The target is a Myb/SANT-like DNA-binding domain-containing protein from Clupeocephala.

Target sequence: MADGSGSACGEVIFKWSRSAIEAFIKARIEKERLFTGEKNSALSAWKTILLELGLADKVTPQQARKKWDNLKKKYKELKCPPSGSGTDNGEATAATWPWFSLMDEALGN

Starting nanobody, numbered sequentially along the chain: QVQLQESGGGLVQAGGSLRLSCAASERASSLPVMGWFRQGPGKEREFAAAINWVADSTYYADSVKGRFTISRDNDKNTVYLQMNSLKPDDTAVYYCAARRGIRNVREFREANIDYWGQGTQVTVSS

Folding the sequences together gives this model.
């Protein structure tokens, strides 16, 4: 799926910079209460997040959900590697992935 | 609580340059849009420039396009206004401004600003 922007008419396609990803994760954490587990609530919550970040004209709620799902997948892979006890203390990619601490705040304990 | 602190104002000759800085006490995710307004002697405060830190988009008043450049340093939560080819009409108090939770930069209007800095004087001598 090659969808990176909410605008196609001669505008720059939105690119997720480090600062944008950081802001996105923090906004998701701040709005946790809007994600009640009901499917109807999730797209509404993403619309709210995109409005508050000033991204509503560049990113769709579906793209935001997909971005979040990808971040969750990466976090889970780094926190609990699938094979054995190959990592000492999660030092490999978890130690170098810039978003691990923020995602741990959002999902972990 | 948001505090905005401007610096970099001063006296400069026409044709010269200055760079203003605005340091914000709050992280970029809380203040996605920041910018500058200015108020000349006897005039109303007017929009000059804005940047959305998250979307990396910039906007300028027609009176400053091509001469002013707004930029950011997200690590320092600081927004800069590079002012080139300055004219006596650019003499003003320059105010840093920030707004939380806007749809796009077109909503970055004086009536909608949540946080203002104290202002820094820029004087352009003829």
């Amino acid at each position: 799926m090659a969808d990176g922007s909410g605008s196609a008419c001669g505008e720059v396609i939105f690119k997720w910079s480090r600062s944008a990803i950081e802001a996105f994760i923090k906004a998701r954490i701040e709005k946790e209460r809007l994600f009640t587990g009901e499917k109807n609530s999730a797209l509404s919550a993403w619309k709210t997040i995109l409005l508050e970040l000033g991204l509503a004209d560049k990113v769709t709620p579906q793209q935001a959900r997909k971005k979040w799902d990808n971040l969750k997948k990466k976090y889970k892979e780094l926190k609990c590697p699938p094979s054995g006890s190959g990592t000492d203390n999660g030092e490999a990619t978890a130690a170098t992935w810039p978003w691990f601490s923020l995602m741990d705040e959002a999902l972990g304990n | 609580q948001v505090q905005l602190q401007e610096s970099g104002g001063g006296l400069v000759q026409a044709g010269g340059s200055l760079r203003l800085s605005c340091a914000a006490s709050e992280r970029a995710s809380s203040l996605p849009v920041m910018g500058w307004f200015r108020q000349g002697p006897g005039k109303e405060r007017e929009f000059a420039a804005a940047i959305n830190w998250v979307a990396d988009s910039t906007y300028y008043a027609d009176s400053v396009k091509g001469r002013f450049t707004i930029s950011r340093d997200n690590d320092k939560n600081t927004v800069y206004l590079q002012m080139n080819s300055l004219k006596p009409d650019d003499t003003a108090v320059y105010y840093c401004a920030a707004r939380r939770g806007i749809r796009n930069v077109r909503e970055f209007r004086e009536a909608n600003i949540d946080y203002w800095g104290q202002g820094t004087q820029v004087t352009v001598s003829s």

All structures and binding outcomes here come from computation, not measurement.

The first design makes the CDR3 edits G101E and I102V. The binder's G101 only grazes the target's L51 and E52, and I102 grazes L51 and G54. Predicted binding is weaker, and the starting nanobody remains the incumbent, the best design so far. The variant has no reliable bound pose. A glutamate near the target's E52 may be repelled, though either edit could be responsible.

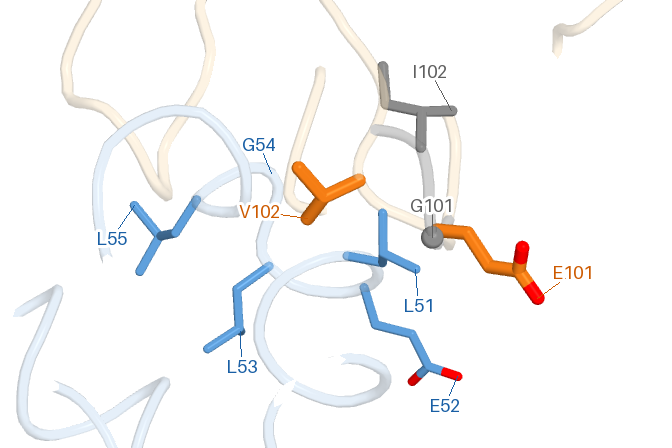
G101E and I102V on the earlier design's pose, by target residues L51 to L55, with old side chains gray, new ones orange and the target's residues blue. Only one of the repeated predictions is pictured each time, with dashes for its possible hydrogen bonds; some don't hold up in repeat predictions, and the text doesn't count them.

Next come S30L in CDR1 and I102L in CDR3. S30 has no consistent contact, while I102 brushes the target's L51 and G54. The modelled interface improves, and both edits are carried forward. L30 lies against the target's K26, and L102 is as marginal as the isoleucine was. The binder's W53 gains contact with target S19, while N52 loses its hydrogen bond to target G54 and V54 leaves target A23. Leucine against the hydrocarbon part of a lysine is a plausible gain, but it is not tested alone.

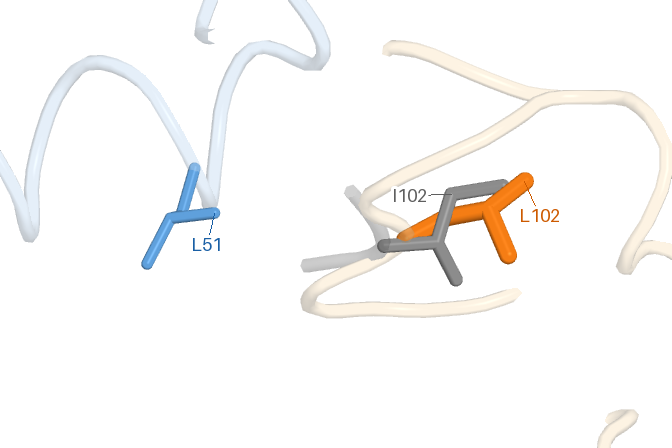
I102L beside the target's L51.

S29P in CDR1 is paired with L102I, which restores the original isoleucine. S29 now just reaches the target's K26, and L102 skims L51 and G54. This design is predicted to bind more tightly and becomes the incumbent. P29 makes no lasting contact and I102 stays peripheral, but the binder's V54 again meets target A23. Proline may help indirectly by stiffening CDR1, although the change at 102 could also contribute.

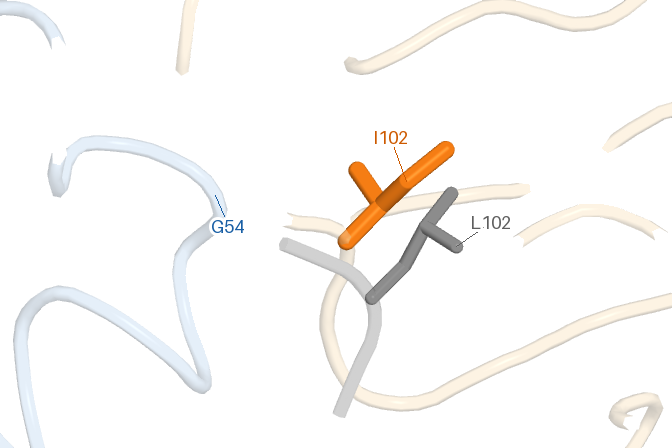
L102I beside the target's G54.

L30G and A55L alter CDR1 and CDR2. In the incumbent, L30 rests on the target's A23 and A55 on its K58. Predicted binding is much weaker, and no dependable pose emerges. Glycine removes a hydrophobic side chain and loosens the loop, a likely cost that cannot be separated here from the effect of A55L.

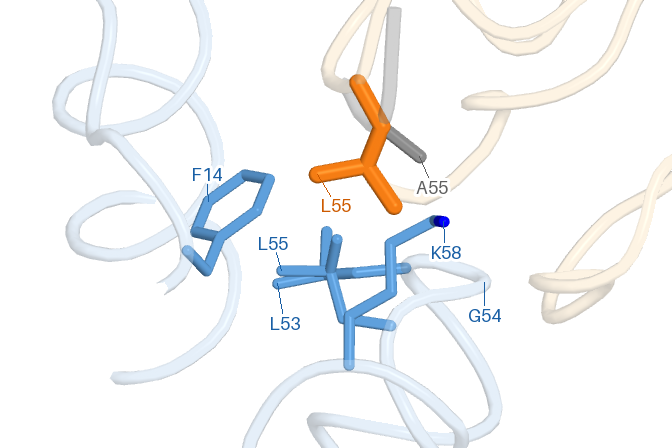
A55L on the earlier design's pose, near the target's F14, L55 and K58.

Another design combines L30F with R100N in CDR3. L30 sits against the target's A23, while R100 forms salt bridges with the target's E30 and E52, despite the like charge of K31 nearby. The modelled interface deteriorates sharply, leaving the pose uncertain. Neutral asparagine cannot replace those salt bridges, and phenylalanine may also fit poorly against the helix.

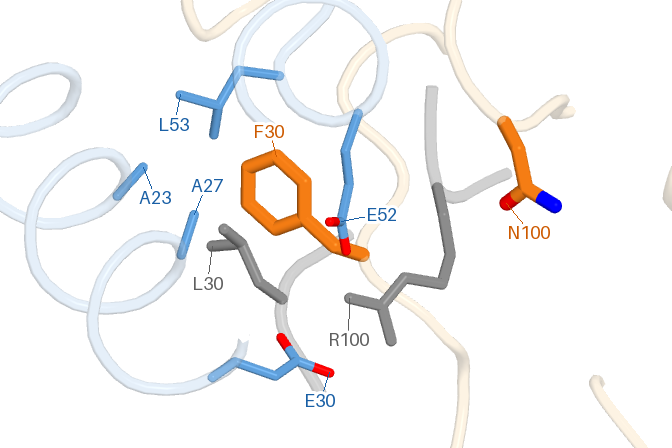
L30F and R100N with the target's A23, A27, E30 and E52.

A55L returns, this time with I102M. A55 contacts the target's K58, and I102 lies at the edge of its L51 and G54. The design is predicted to bind far more weakly and has no convincing pose. The old contacts do not explain so large a loss or show which edit causes it.

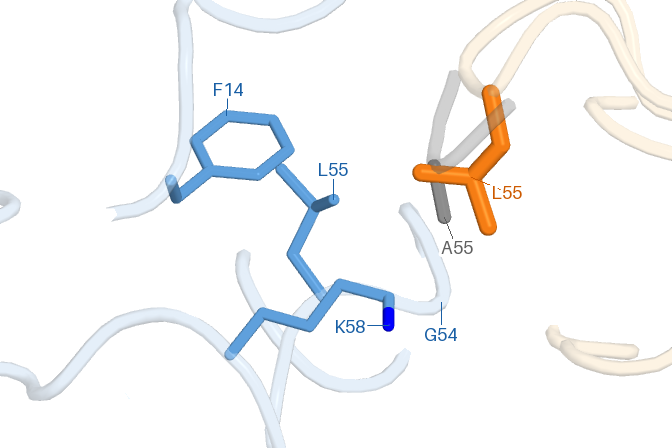
A55L near the target's F14, G54, L55 and K58.

P32Y changes a CDR1 proline that leans on the target's L53. Predicted binding becomes much weaker, with no trustworthy placement of the binder. Tyrosine may be too large for the space beside L53, or the loop may depend on proline's constrained backbone.

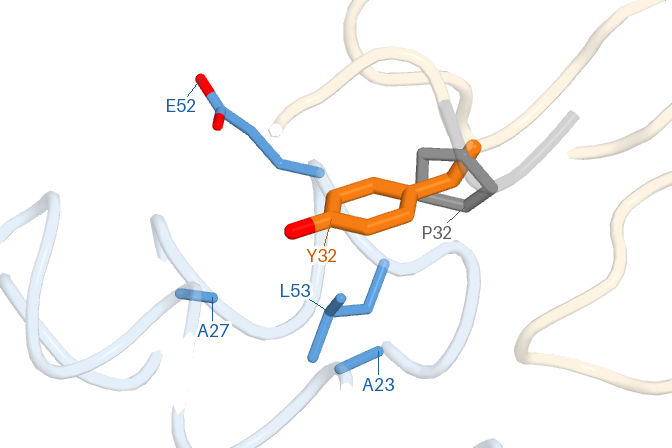
P32Y near the target's A23, A27, E52 and L53.

V54F in CDR2 comes with G101H in CDR3. V54 nestles among the target's A20, A23, L53 and L55, whereas G101 lightly meets L51 and E52. The modelled interface deteriorates greatly, and the pose is unresolved. A hydrophobic pocket that suits valine may have no room for a phenyl ring, though histidine adds bulk too and could share the blame.

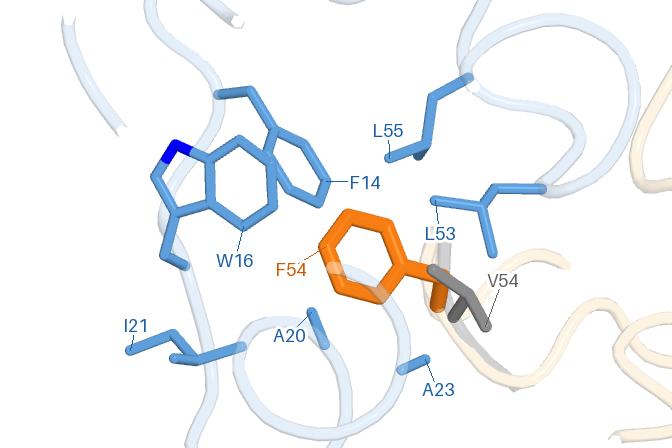
V54F on the earlier design's pose, among the target's A20, A23, L53 and L55.

N52F replaces a CDR2 asparagine that hydrogen-bonds to the backbone of the target's L53 and G54. This design is predicted to bind more weakly. F52 makes only a glancing contact with G54. Exposed backbone in a loop suits a polar partner, and the ring apparently offers too little packing to make up for the lost bonds.

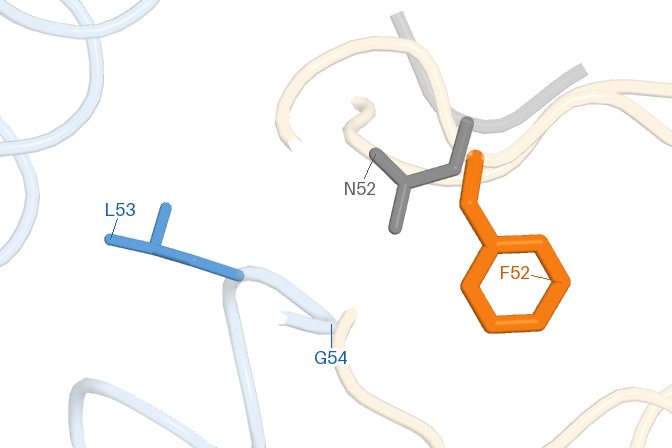
N52F beside the target's L53 and G54.

D114K reverses a charge late in CDR3, where the aspartate has no regular contact with the target. Predicted binding is stronger, so the edit joins the incumbent. K114 also stays clear of the target, but the binder's G101 gains a backbone-to-backbone hydrogen bond with target E52. The effect appears indirect, perhaps through a change in how CDR3 sits.

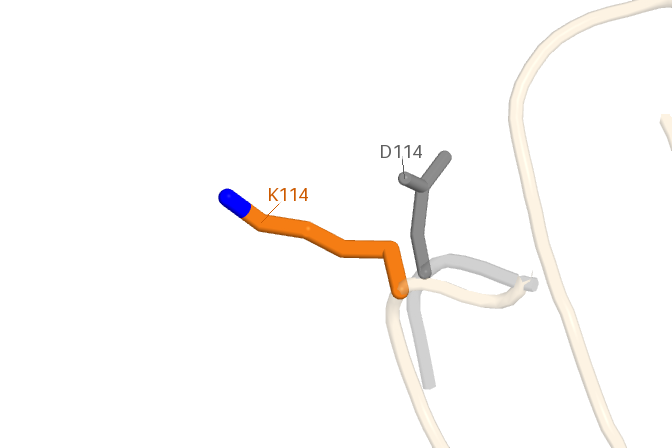
D114K, with no target residue close enough to be drawn.

W53N and A55G both shrink CDR2 side chains. W53 covers the target's S19 and A23, and A55 touches its K58. The result is predicted to bind much more weakly, without a well-defined pose. Losing the broad tryptophan surface probably matters, and glycine may add unhelpful flexibility, but their effects are not separated.

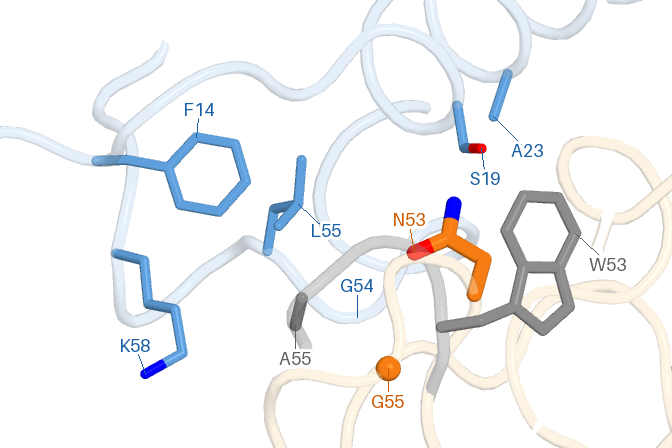
W53N and A55G on the earlier design's pose, near the target's S19, A23 and K58.

L30S, on its own, puts the original serine back in place of the leucine lying on the target's A23. The modelled interface deteriorates markedly. S30 hydrogen-bonds to target E30, and I102 gains a backbone bond with target L51. However, the binder's V54 loses target A23, and framework residue N74 loses its hydrogen bond to target S19. The new polar contacts seem a poor exchange for leucine's packing, which may also help seat CDR2.

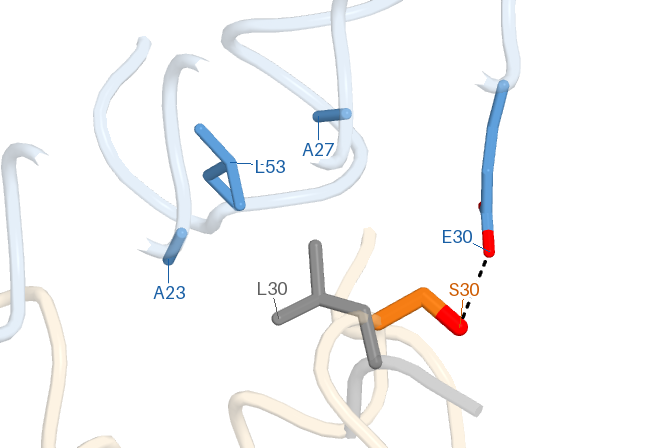
L30S with the target's A23, A27, E30 and L53.

A55L is now paired with R103P in CDR3. A55 abuts the target's K58, and R103 only skirts its L51, A56 and D57. The design is predicted to bind more tightly, and both edits enter the incumbent. The binder's L55 reaches the target's F14 and L55 as well as K58, and the backbone of P103 hydrogen-bonds to that same lysine. The binder's L30 adds packing on target K26 and a backbone bond to target E30, while D56 bonds to target S17. In exchange, P32 and N52 lose their contacts with target L53, and W53 leaves target S19. Leucine seems to fill a hydrophobic patch while proline may shape CDR3 to suit. Since A55L appeared in two earlier losing designs, its value probably depends on the accompanying edit or the background.

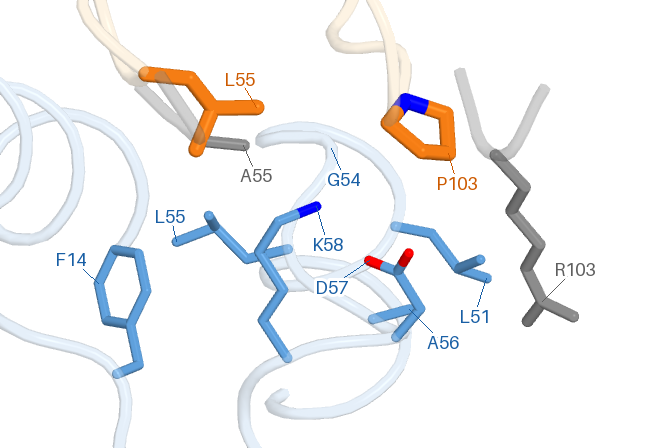
A55L and R103P near the target's F14, L55, D57 and K58.

G101Y and P103R change two CDR3 residues that bond through their backbones, G101 to the target's E52 and P103 to its K58. Predicted binding is far weaker. Y101 lies on target L51 and E52 without the backbone bond, and R103 finds no stable partner. The binder's R100 stops packing on target E52, and framework residue R72 loses a salt bridge with target E22. The larger side chains may shift the loop away from its close backbone fit.

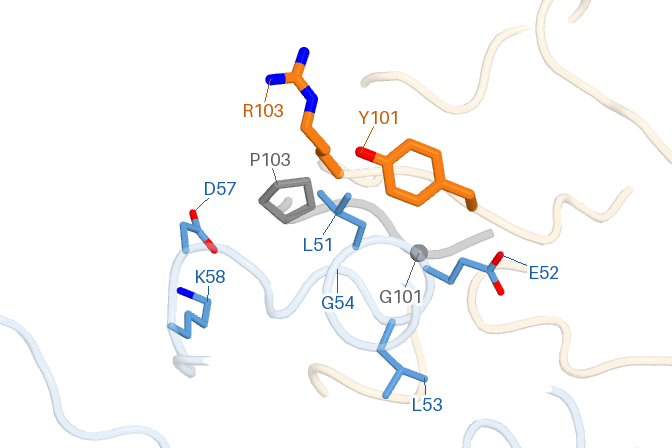
G101Y and P103R with the target's L51, E52, D57 and K58.

D56E in CDR2 accompanies G101S. D56 hydrogen-bonds to the target's S17, and G101 pairs with the backbone of its E52. The modelled interface deteriorates substantially. E56 merely brushes target S17 and S19, and S101 touches target E52 without the backbone bond. The binder's R100 no longer packs on E52, though P32 regains target L53. Each edit adds little bulk yet displaces a hydrogen bond, suggesting that exact geometry matters.

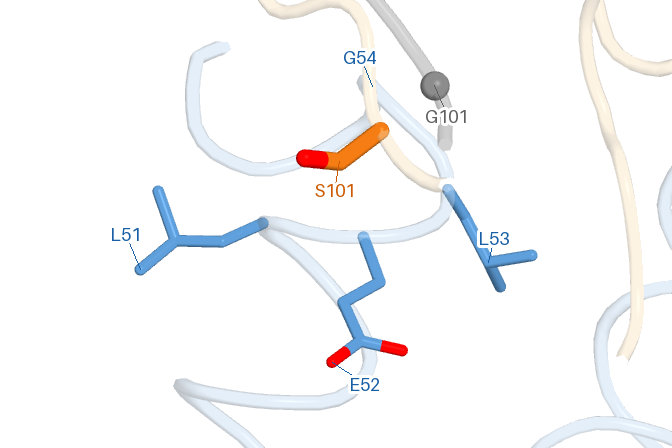
G101S beside target residues L51 to G54.

L30K and L55R put positive charges in place of two binder leucines. L30 spans the target's A23, K26 and A27 and bonds through its backbone to E30, while the binder's L55 lies against the target's F14, L55 and K58. This design is predicted to bind far more weakly, and no credible pose is found. Both sites are largely nonpolar and flanked by a target lysine, so either charge could be unwelcome.

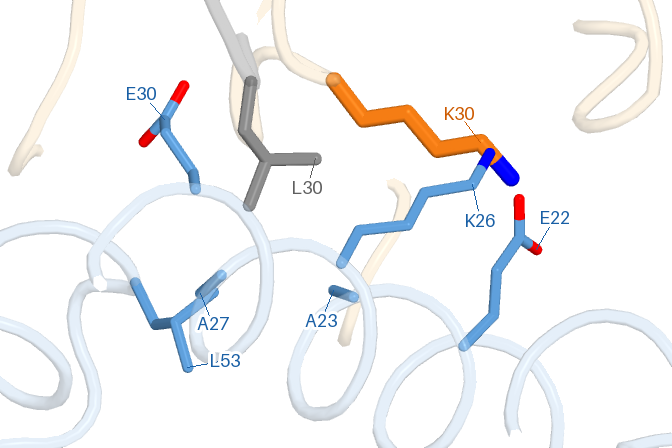
L30K on the earlier design's pose, near the target's A23, K26, A27 and E30.

L30F and L55E replace the same leucines, the first seated on the target's helix around A23, the second on its F14, L55 and K58. Predicted binding is much weaker, with the binder's position left in doubt. Glutamate could in principle pair with K58, but would put a charge against hydrophobic residues. Phenylalanine at 30 is again not tested alone.

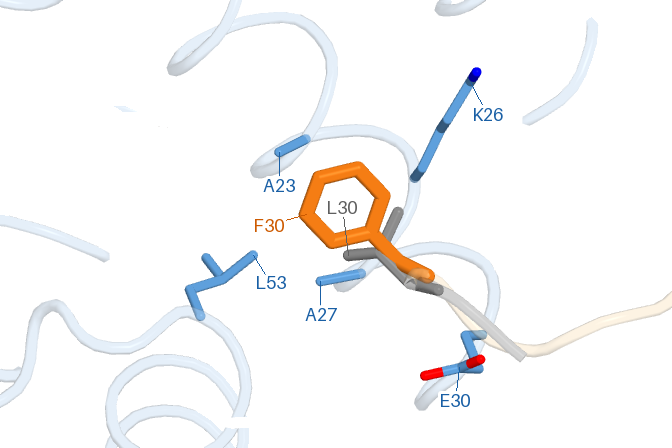
L30F on the earlier design's pose, near the target's A23, K26, A27 and E30.

G101M and P103G revisit the residues whose backbones bond to the target's E52 and K58, respectively. The modelled interface deteriorates severely and yields no settled pose. Methionine may crowd the close approach to E52, while glycine at 103 gives up proline's rigidity.

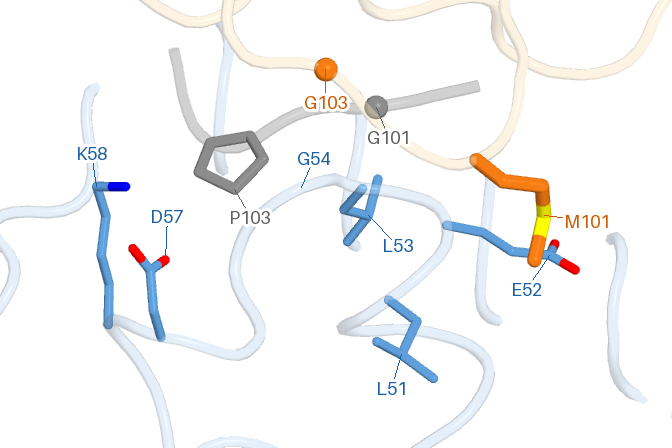
G101M and P103G with the target's L51, E52, D57 and K58.

I102T makes a CDR3 side chain smaller and more polar where it has only faint contact with the target's G54. The design is predicted to bind much more weakly. T102 grazes target L51 and G54, and W53 regains target S19, but the binder's R100 loses both its packing and its salt bridge with target E52. Isoleucine may therefore matter mainly by keeping CDR3 arranged so that R100 is in position.

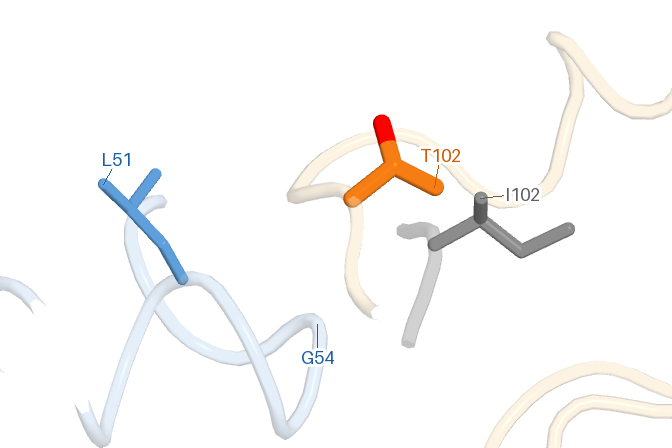
I102T beside the target's L51 and G54.

The best design overall is the incumbent carrying S29P, S30L, A55L, R103P and D114K. Its predicted binding is far stronger than that of the starting nanobody, and its interface is modelled with confidence.

Final sequence: QVQLQESGGGLVQAGGSLRLSCAASERAPLLPVMGWFRQGPGKEREFAAAINWVLDSTYYADSVKGRFTISRDNDKNTVYLQMNSLKPDDTAVYYCAARRGIPNVREFREANIKYWGQGTQVTVSS

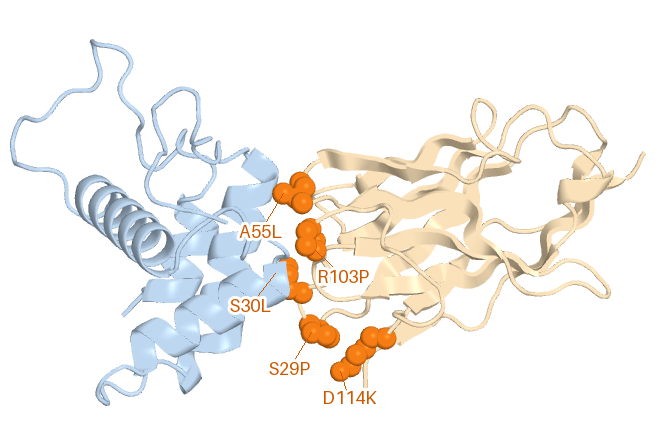
The whole final complex, with the target pale blue, the binder pale orange and side chains that differ from the start as orange spheres.

The predictions favor hydrophobic side chains of well-matched size in CDR1 and CDR2. Leucine at binder position 30 covers the target's A23, K26 and A27, with W53 also on A23. Valine at 54 fits among the target's A20, A23 and L55. Leucine at 55 reaches the target's F14, L55 and K58, though it is favored only in a design that also has P103.

Polar contacts complete the modelled interface. The binder's R100 bridges to target E30 and E52, R72 pairs with target E22, and the short acid D56 bonds to target S17. CDR3 appears to need glycine at 101 and proline at 103 for its backbone bonds to target E52 and K58, with an aliphatic residue such as isoleucine between them. P29 and K114 are retained without steady target contact, so any benefit is probably indirect.

The predictions disfavor serine at binder position 30, threonine at 102, and the aromatic edits P32Y and N52F, each tested alone. Evidence from paired edits also argues, less firmly, against charges at 30 and 55, aromatic rings at 30 and 54, losing W53 or R100, lengthening D56, and adding any side chain at 101.